# Side-chain preferences of a minibinder against a BadM/Rrf2-like regulator

The binder covers a mostly helical surface of a BadM/Rrf2-like transcriptional regulator from Clostridia, extending onto neighbouring strands and loops. This surface combines a patch of nonpolar and small residues with positively charged lysines and arginines. The binder, a miniprotein of 90 residues, meets it mainly through a β-sheet.

Target sequence: MLIPRIGLWGVNAIRLTRQGEYAVRCVLELARNYGKRLSTKDVANRQEIPAMFLTKILGRLISSGLVTSQRGPGGGIMLAKPPDAITLREVIESIEGPFALNECLGEAGQCGRKEHCKVHQVWWRAQQALLKELDVTLDRLI

Starting binder sequence: SKIVEIKVFAWDEAEEDGKTEHTILYRLIDDDGVEWFLNATFVDGELHFVLFNDDEVIERTLDVEGSNPADDEETMNAYLAQFLRLVGVQ

Modelled complex:
Amino acid sequence: MLIPRIGLWGVNAIRLTRQGEYAVRCVLELARNYGKRLSTKDVANRQEIPAMFLTKILGRLISSGLVTSQRGPGGGIMLAKPPDAITLREVIESIEGPFALNECLGEAGQCGRKEHCKVHQVWWRAQQALLKELDVTLDRLI
Amino acid sequence: SKIVEIKVFAWDEAEEDGKTEHTILYRLIDDDGVEWFLNATFVDGELHFVLFNDDEVIERTLDVEGSNPADDEETMNAYLAQFLRLVGVQ
């Protein structure tokens, strides 16, 4: 018996965008080299990230406090915290925004039946399980 | 569009084909609240600007007279202002 893909059809928050995928590649490269700064050009070349995507990604990663940049010789980009202090979830949410499997789990709350809705409770538990898996630190992914 | 905020968020130097490339990355906000990103790369006497958001990409190269603008914020800001006027985003 085949089990259908429950809850994934039409849920864009589960699938990374191109920018989300590139952000993960970027931070993993920085994690593998933690302790020294890399040029943005080197990261783009090594991880095959188009320059415009990397520029936008870095803007968000730096504004979220996950990456730092330093000017001058010996400068470049580096993780702002050690790889064991940054989770994959933090990286993804810095690019994609807060995770929500269904509209009723979003901040705006579109359904007024949430407190007693058994379907809402299923969505909530599924989301917590997924977030728990994404709460893996970068040092475990390099 | 009119730019109401400009902030440098990264600096970079790289070697390519025996030449040093200096890159400055900016985040800009226009008066409609739209976020833009700008890559400004100086190499070989030229300053290459790539300004973009989710919908548009605008590129222009300016010839640089005199010293390297990457080392002088005032000079760099002048070229940046020139670029923004040239492409109709001020």
């Amino acid at each position: 018996m085949l089990i259908p893909r429950i809850g994934l059809w039409g849920v864009n928050a589960i699938r990374l965008t191109r920018q989300g995928e590139y952000a993960v590649r970027c931070v993993l490269e920085l994690a593998r080299n933690y302790g020294k700064r890399l040029s943005t050009k080197d990261v783009a070349n090594r991880q095959e990230i188009p320059a415009m995507f990397l520029t936008k990604i870095l803007g968000r990663l730096i504004s979220s406090g996950l990456v730092t940049s330093q000017r001058g010789p010996g400068g470049g980009i580096m993780l702002a915290k050690p790889p064991d202090a940054i989770t994959l979830r933090e990286v993804i949410e810095s690019i994609e925004g807060p995770f929500a499997l269904n509209e009723c789990l979003g901040e705006a709350g579109q359904c007024g039946r949430k407190e007693h809705c058994k379907v809402h409770q299923v969505w909530w538990r599924a989301q917590q399980a997924l977030l728990k898996e994404l709460d893996v630190t970068l040092d475990r992914l390099i | 569009s009119k730019i109401v905020e400009i902030k440098v968020f990264a600096w970079d130097e790289a070697e390519e084909d025996g030449k040093t490339e200096h890159t400055i990355l900016y985040r800009l906000i226009d008066d409609d609240g739209v976020e833009w990103f700008l890559n400004a790369t100086f190499v070989d006497g030229e300053l290459h600007f790539v300004l973009f958001n989710d919908d548009e990409v605008i590129e222009r190269t300016l010839d640089v007279e005199g010293s390297n603008p990457a080392d002088d914020e005032e000079t760099m800001n002048a070229y940046l202002a020139q670029f923004l006027r040239l492409v109709g985003v001020q």

In the starting model, binder Phe9, Leu25 and Phe37 lie against the target helix around Thr55, while binder Val50, Phe52 and Val57 gather around target Met52. Binder Trp11 and Asp12 form hydrogen bonds, and several acidic side chains pair with target Lys41, Lys56 and Arg60.

All structures are predictions, and every effect on binding is a computed judgement of the modelled interface, not a measurement. Each round applies one or more swaps to the incumbent, the best binder so far, which is replaced only when a variant scores above it.

## 1. p.Phe37Trp

The swap p.Phe37Trp, in the binder's third strand, is favored by the calculation and is carried forward. Phenylalanine rests on target Thr55 and Lys56, whereas tryptophan covers Lys56 and Gly59. Glycine leaves an opening on a helix surface, which the broader ring plausibly fills. The gain comes even though binder Arg27 now lies near the similarly charged target Arg60.

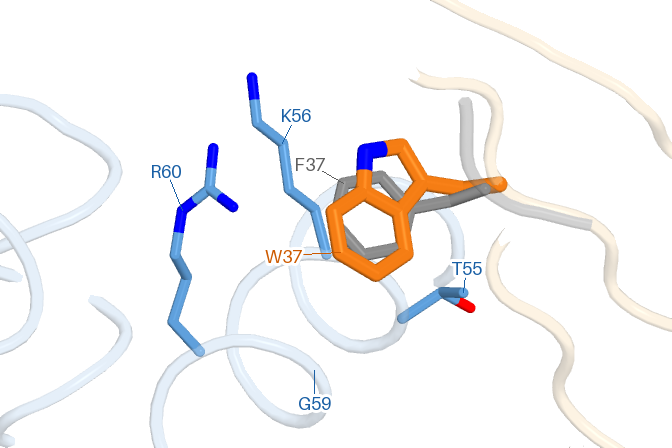
The p.Phe37Trp swap beside target Thr55, Lys56, Gly59 and Arg60, with the old side chain gray, the new one orange and target residues blue. The close-ups each come from a single predicted structure, whose polar contacts are dashed; a bond that most other predictions lack is treated as absent in the text.

## 2. p.Glu16Asp

With p.Glu16Asp in the first strand, the variant scores about level with the incumbent, which stays. Both acids form a salt bridge with target Lys41, whose flexible side chain can probably accommodate the shorter partner.

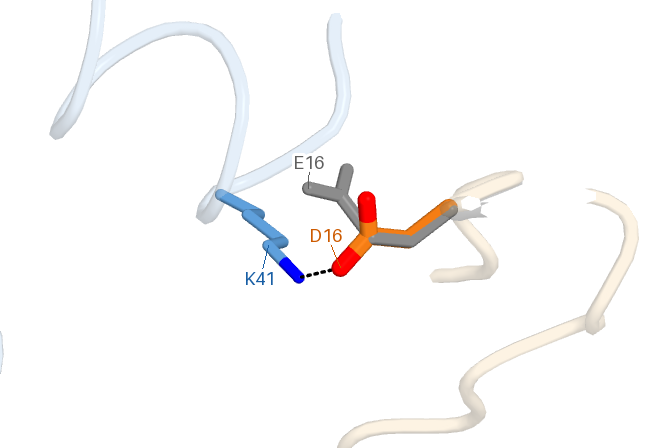
The p.Glu16Asp swap next to target Lys41.

## 3. p.Asp12Ser

The first-strand swap p.Asp12Ser scores far below the incumbent. Aspartate sits against target Ser39 and Thr40 and hydrogen-bonds to both the backbone and side chain of Thr40. With serine, the binder cannot be placed reliably. A short, neutral hydroxyl seems a poor substitute for a carboxylate that accepts several hydrogen bonds.

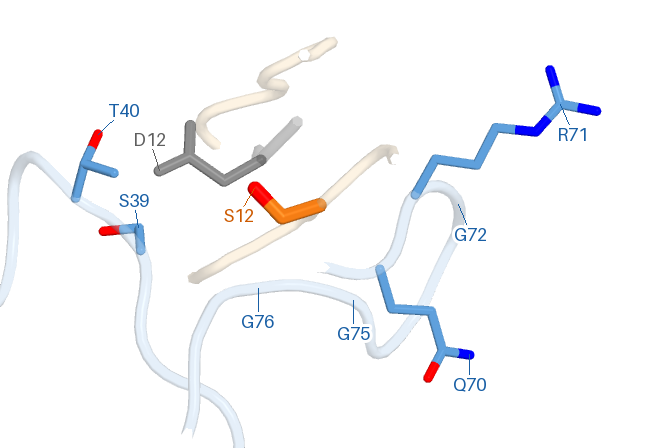
The p.Asp12Ser swap among target residues including Ser39, Thr40 and Gly76.

## 4. p.Ala70Asp

Introducing p.Ala70Asp into a binder loop leaves the ranking essentially unchanged, and alanine is retained. Its backbone hydrogen-bonds to target Arg71, while aspartate only grazes that residue. A nearby opposite charge does not guarantee a salt bridge.

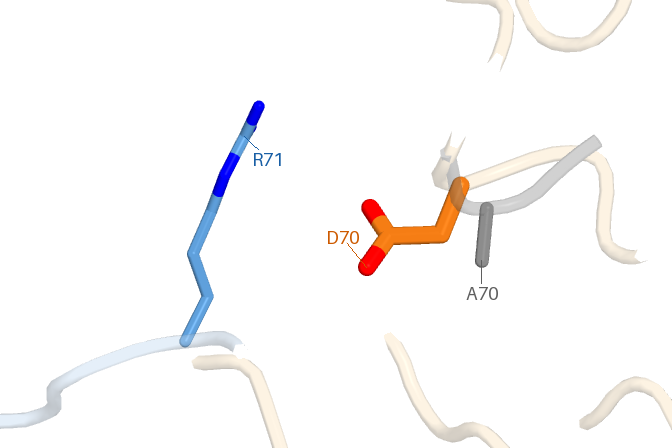
The p.Ala70Asp swap with target Arg71.

## 5. p.Trp37Phe + p.Gln82Glu

The pair p.Trp37Phe + p.Gln82Glu is disfavored by the calculation. The smaller ring gives up target Gly59 and returns to Thr55 and Lys56. Position 82, in the binder's helix, has no consistent target contact as either residue. Since the first swap reverses round 1, it probably accounts for the decline.

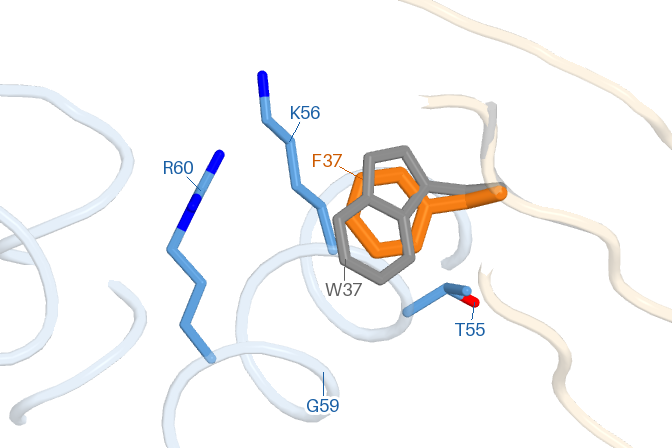
The p.Trp37Phe swap beside target Thr55, Lys56, Gly59 and Arg60.

## 6. p.Asp12Thr + p.Phe52Tyr

Under p.Asp12Thr + p.Phe52Tyr, the modelled interface deteriorates sharply, and no dependable arrangement of the complex emerges. Threonine removes the carboxylate that engages target Thr40. Tyrosine adds a hydroxyl to the fourth-strand ring that rests on target Met52 and Thr55. Round 3 casts suspicion on the first swap, but the two effects cannot be separated.

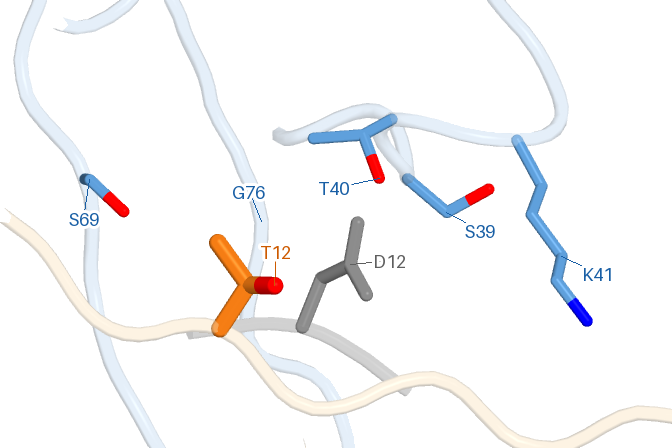
The p.Asp12Thr swap near target Ser39, Thr40 and Lys41.

## 7. p.Trp11Phe + p.Trp37Phe

The combination p.Trp11Phe + p.Trp37Phe scores far below the incumbent. In the first strand, binder Phe11 preserves the backbone hydrogen bond to target Ser69 and the contact with Arg71, while binder Phe37 touches only target Lys56. The drop exceeds what reversing round 1 would suggest, so the smaller ring at position 11 may also contribute.

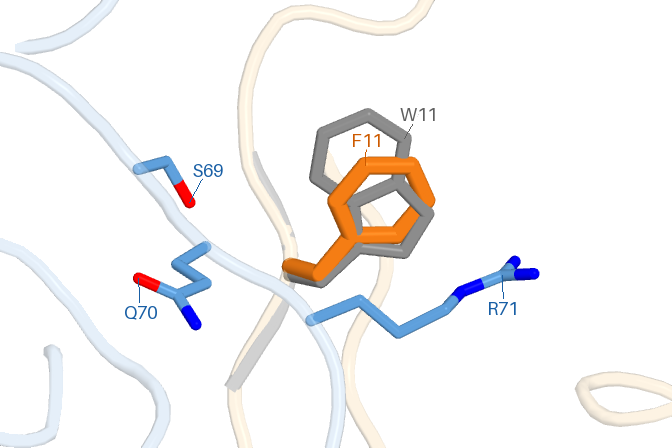
The p.Trp11Phe swap alongside target Ser69, Gln70 and Arg71.

## 8. p.Leu25Tyr

The calculation is about neutral toward p.Leu25Tyr in the second strand, so leucine stays. Tyrosine keeps the contact with target Thr55 and also reaches Thr40. Elsewhere, binder Asn39 gains a hydrogen bond to target Thr55, but binder Val50 leaves target Met52. These gains and losses may cancel.

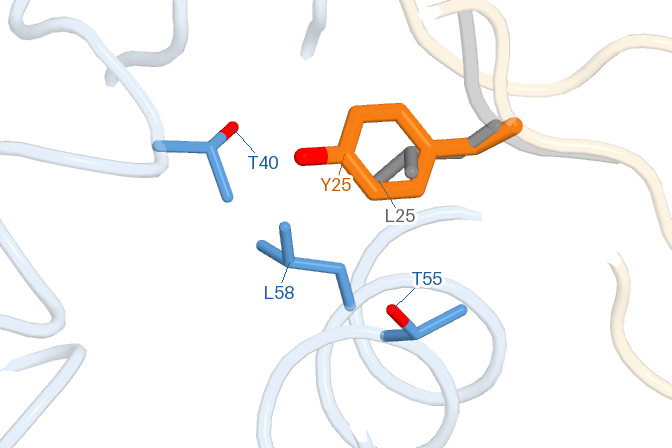
The p.Leu25Tyr swap with target Thr40, Thr55 and Leu58.

## 9. p.Trp11Tyr

The variant carrying p.Trp11Tyr scores below the incumbent. Like tryptophan, tyrosine bonds through its backbone to target Ser69 and lies against Arg71, and it adds a hydrogen bond to that arginine. The contacts alone do not explain the decline. One reading, consistent with round 7, is that arginine prefers the broad indole face to either smaller ring.

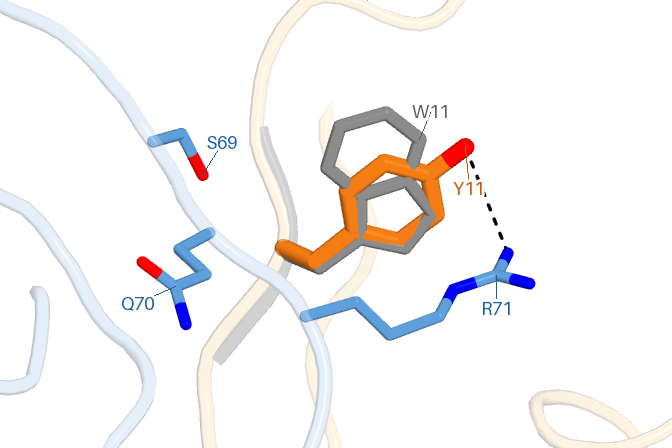
The p.Trp11Tyr swap alongside target Ser69, Gln70 and Arg71.

## 10. p.Trp37Glu

The swap p.Trp37Glu is strongly disfavored. The ring covering target Lys56 and Gly59 is gone, and the binder's placement becomes uncertain. An acid might seem suited to a nearby lysine, yet the order of tryptophan, then phenylalanine, then glutamate suggests that this site rewards aromatic surface.

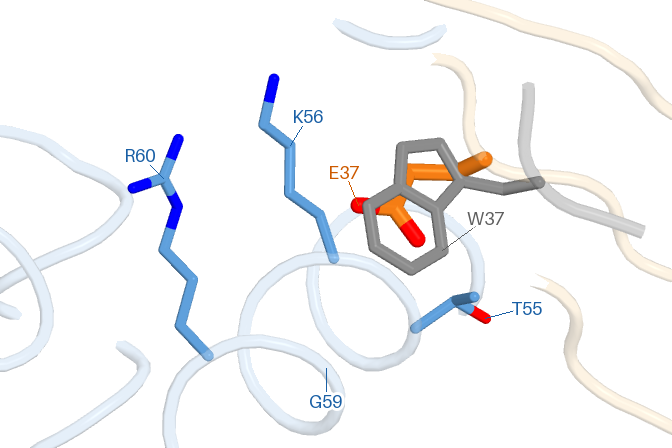
The p.Trp37Glu swap beside target Thr55, Lys56, Gly59 and Arg60.

## 11. p.Glu35Arg

With p.Glu35Arg in the third strand, the modelled interface deteriorates severely. Glutamate forms a salt bridge with target Arg60, whereas the arginine variant has no trustworthy docked position. Reversing the charge probably turns attraction into repulsion, particularly with binder Arg27 already nearby.

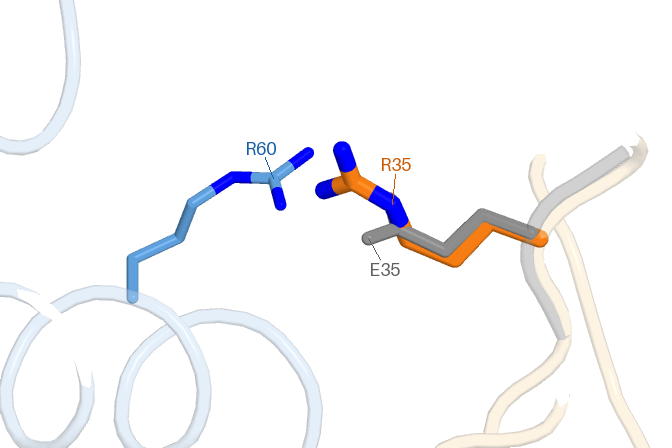
The p.Glu35Arg variant laid onto the incumbent's pose, near target Arg60.

## 12. p.Ile58Leu

The fifth-strand swap p.Ile58Leu scores above the incumbent, and this variant takes its place. Neither isomer contacts the target steadily. Elsewhere, binder Glu21 now leans on target Lys41, and binder Asn39 hydrogen-bonds to target Thr55. The altered branching may adjust how the sheet sits, although this indirect route is only an inference.

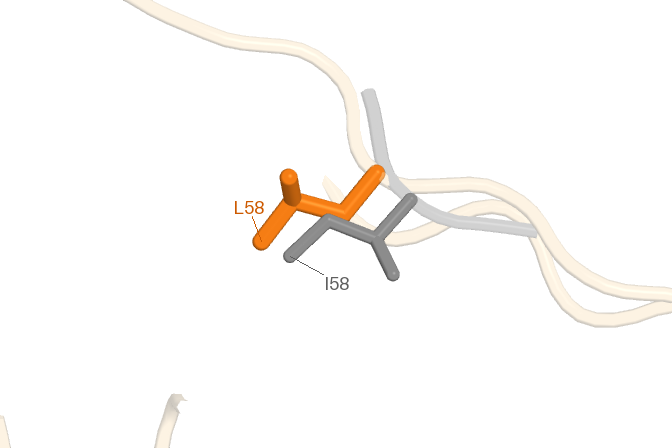
The p.Ile58Leu swap, with no target residue near enough to draw.

## 13. p.Glu16Gln + p.Phe52Gln

The calculation heavily disfavors p.Glu16Gln + p.Phe52Gln. Binder Gln16 loses the salt bridge and merely brushes target Lys41 and Asn45. Binder Gln52 trades packing against target Met52 and Thr55 for a hydrogen bond to the methionine's backbone. Binder Trp37 and Asn39 also lose their links to target Arg60 and Thr55, respectively. Either swap, or both, could be responsible.

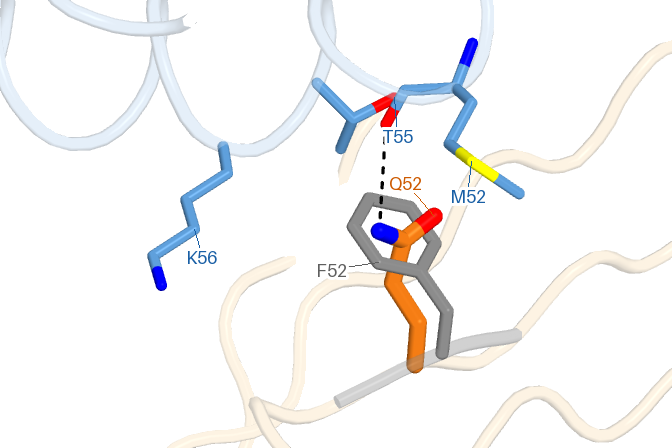
The p.Phe52Gln swap with target Met52, Thr55 and Lys56.

## 14. p.Phe52Trp

On its own, p.Phe52Trp scores far below the incumbent. Phenylalanine fits against target Met52 and Thr55, but with tryptophan the prediction settles on no convincing complex. The enlargement favored at binder position 37 does not transfer here, perhaps because space around the methionine is tighter.

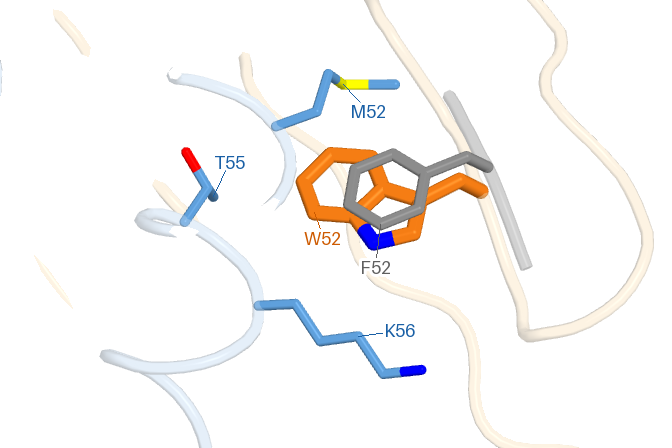
The p.Phe52Trp swap with target Met52, Thr55 and Lys56.

## 15. p.Asp54Ser + p.Asp71Glu

With the loop swaps p.Asp54Ser + p.Asp71Glu, the modelled interface improves, and both enter the incumbent. Serine gives up a salt bridge to target Lys56, and binder position 71 has no stable target contact before or after. Binder Asp12 gains contact with target Gly76, while binder Trp11 loses its backbone bond to target Ser69. These changes do not readily explain the gain, and neither swap can be credited alone.

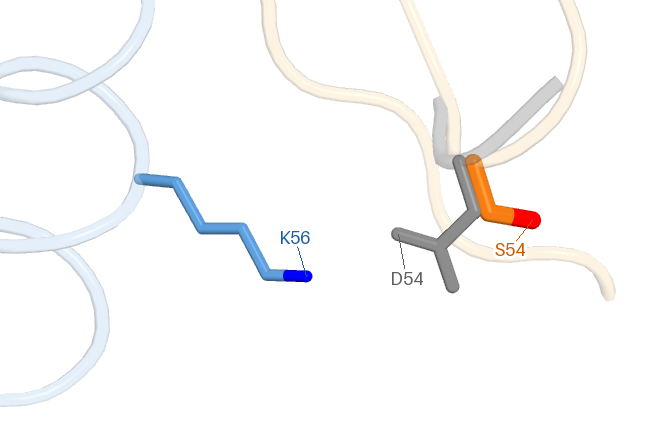
The p.Asp54Ser swap next to target Lys56.

## 16. p.Ala14Ile

The first-strand swap p.Ala14Ile is disfavored by a wide margin. Alanine tucks against target Lys41, and with isoleucine the binding geometry is unresolved. A bulky, branched side chain probably cannot fit where a methyl group does.

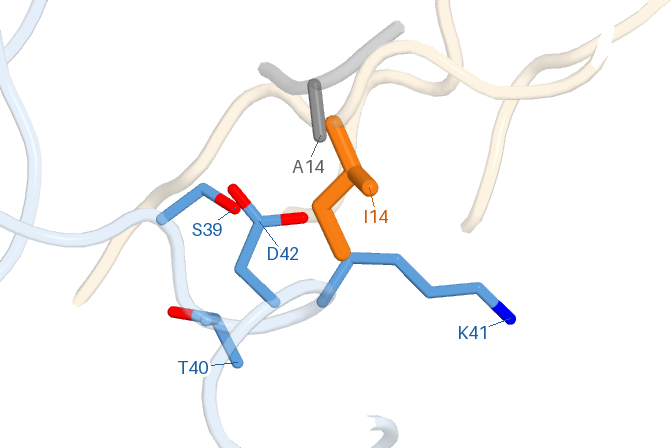
The p.Ala14Ile variant laid onto the incumbent's pose, beside target Ser39, Thr40, Lys41 and Asp42.

## 17. p.Glu73Gln

After p.Glu73Gln in the binder's helix, the modelled interface deteriorates greatly. In the incumbent, glutamate forms a salt bridge with target Arg71, whereas glutamine makes no lasting contact. Because the two side chains are nearly the same size, the lost charge is the likely cause.

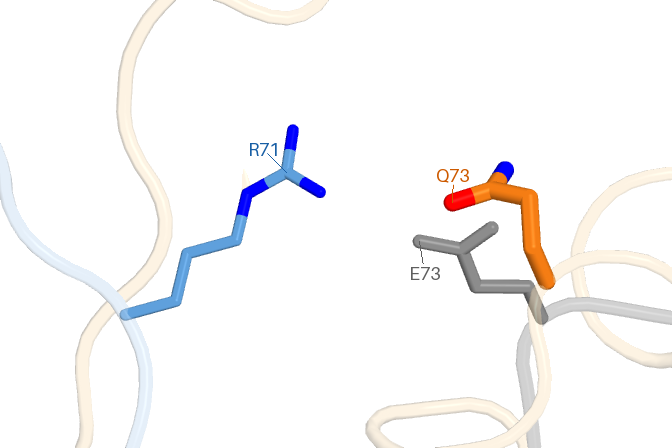
The p.Glu73Gln swap with target Arg71.

## 18. p.Phe9Arg

The p.Phe9Arg variant, altered in the first strand, scores far below the incumbent. Phenylalanine spans target Thr55, Leu58, Gly59 and Ile62, while arginine leaves the binder without a credible placement. Burying a positive charge on this largely nonpolar patch is presumably costly.

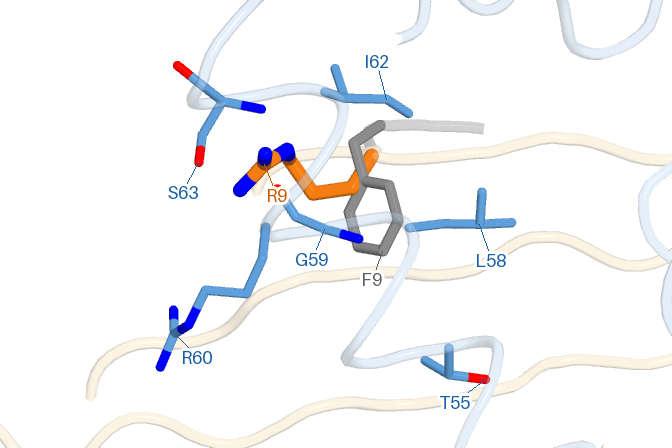
The p.Phe9Arg variant laid onto the incumbent's pose, near target Thr55, Leu58, Gly59 and Ile62.

## 19. p.Thr23Ser

The second-strand swap p.Thr23Ser is strongly disfavored by the calculation. Threonine nestles against target Thr40, and the serine variant cannot be positioned with confidence. Serine keeps the hydroxyl but lacks the methyl group, so lost packing or a weaker preference for strand conformation may be responsible.

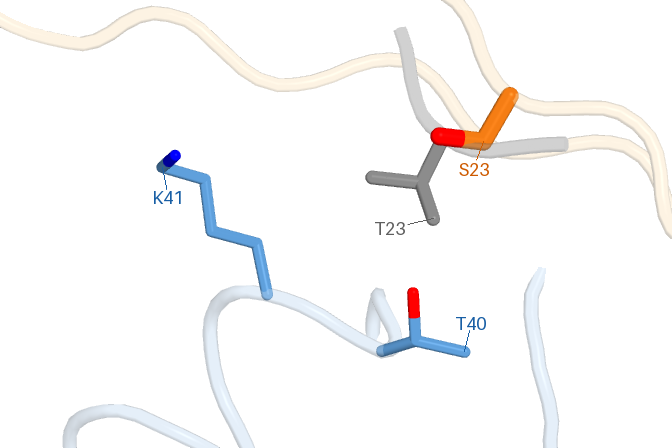
The p.Thr23Ser swap beside target Thr40 and Lys41.

## The resulting design and the target's preferences

The best design overall is the incumbent from round 15, which carries p.Phe37Trp + p.Asp54Ser + p.Ile58Leu + p.Asp71Glu. It scores far above the start, and its interface is predicted with confidence.

Final binder sequence: SKIVEIKVFAWDEAEEDGKTEHTILYRLIDDDGVEWWLNATFVDGELHFVLFNSDEVLERTLDVEGSNPAEDEETMNAYLAQFLRLVGVQ

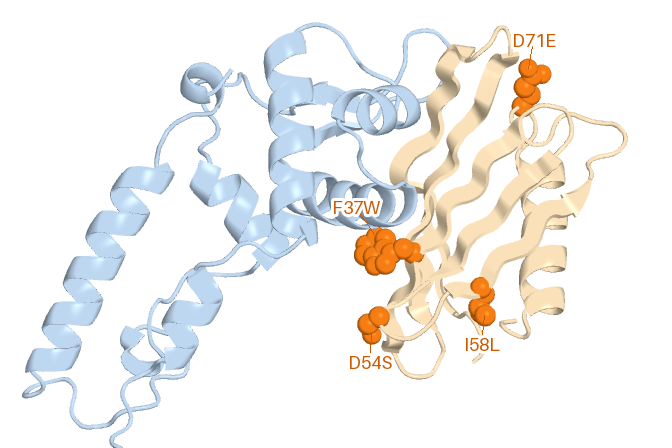
The whole final complex, with the target pale blue, the binder pale orange and side chains that differ from the start as orange spheres.

The predictions favor aromatic side chains matched to their sites. Binder Phe9 covers the nonpolar patch around target Leu58 and Ile62, and binder Trp37 spreads over target Lys56, Gly59 and Arg60. Tryptophan is also preferred at binder position 11, against target Arg71, whereas target Met52 is best met by phenylalanine at binder position 52.

Around these rings, the calculation favors well-placed acids: binder Asp12 at target Thr40, binder Glu35 at target Arg60 and binder Glu73 at target Arg71. Either acid serves at binder position 16, opposite target Lys41, and the best design does without the salt bridge to target Lys56. Close to target Thr40 and Lys41, the preferred binder residues are the compact Thr23 and Ala14. Away from direct contact, leucine is favored over isoleucine at binder position 58.

The predictions argue against charging binder position 9 or 37, adding bulk at 14 or 52, shrinking the side chain at 11 or 23, and giving up the negative charge at 12, 35 or 73.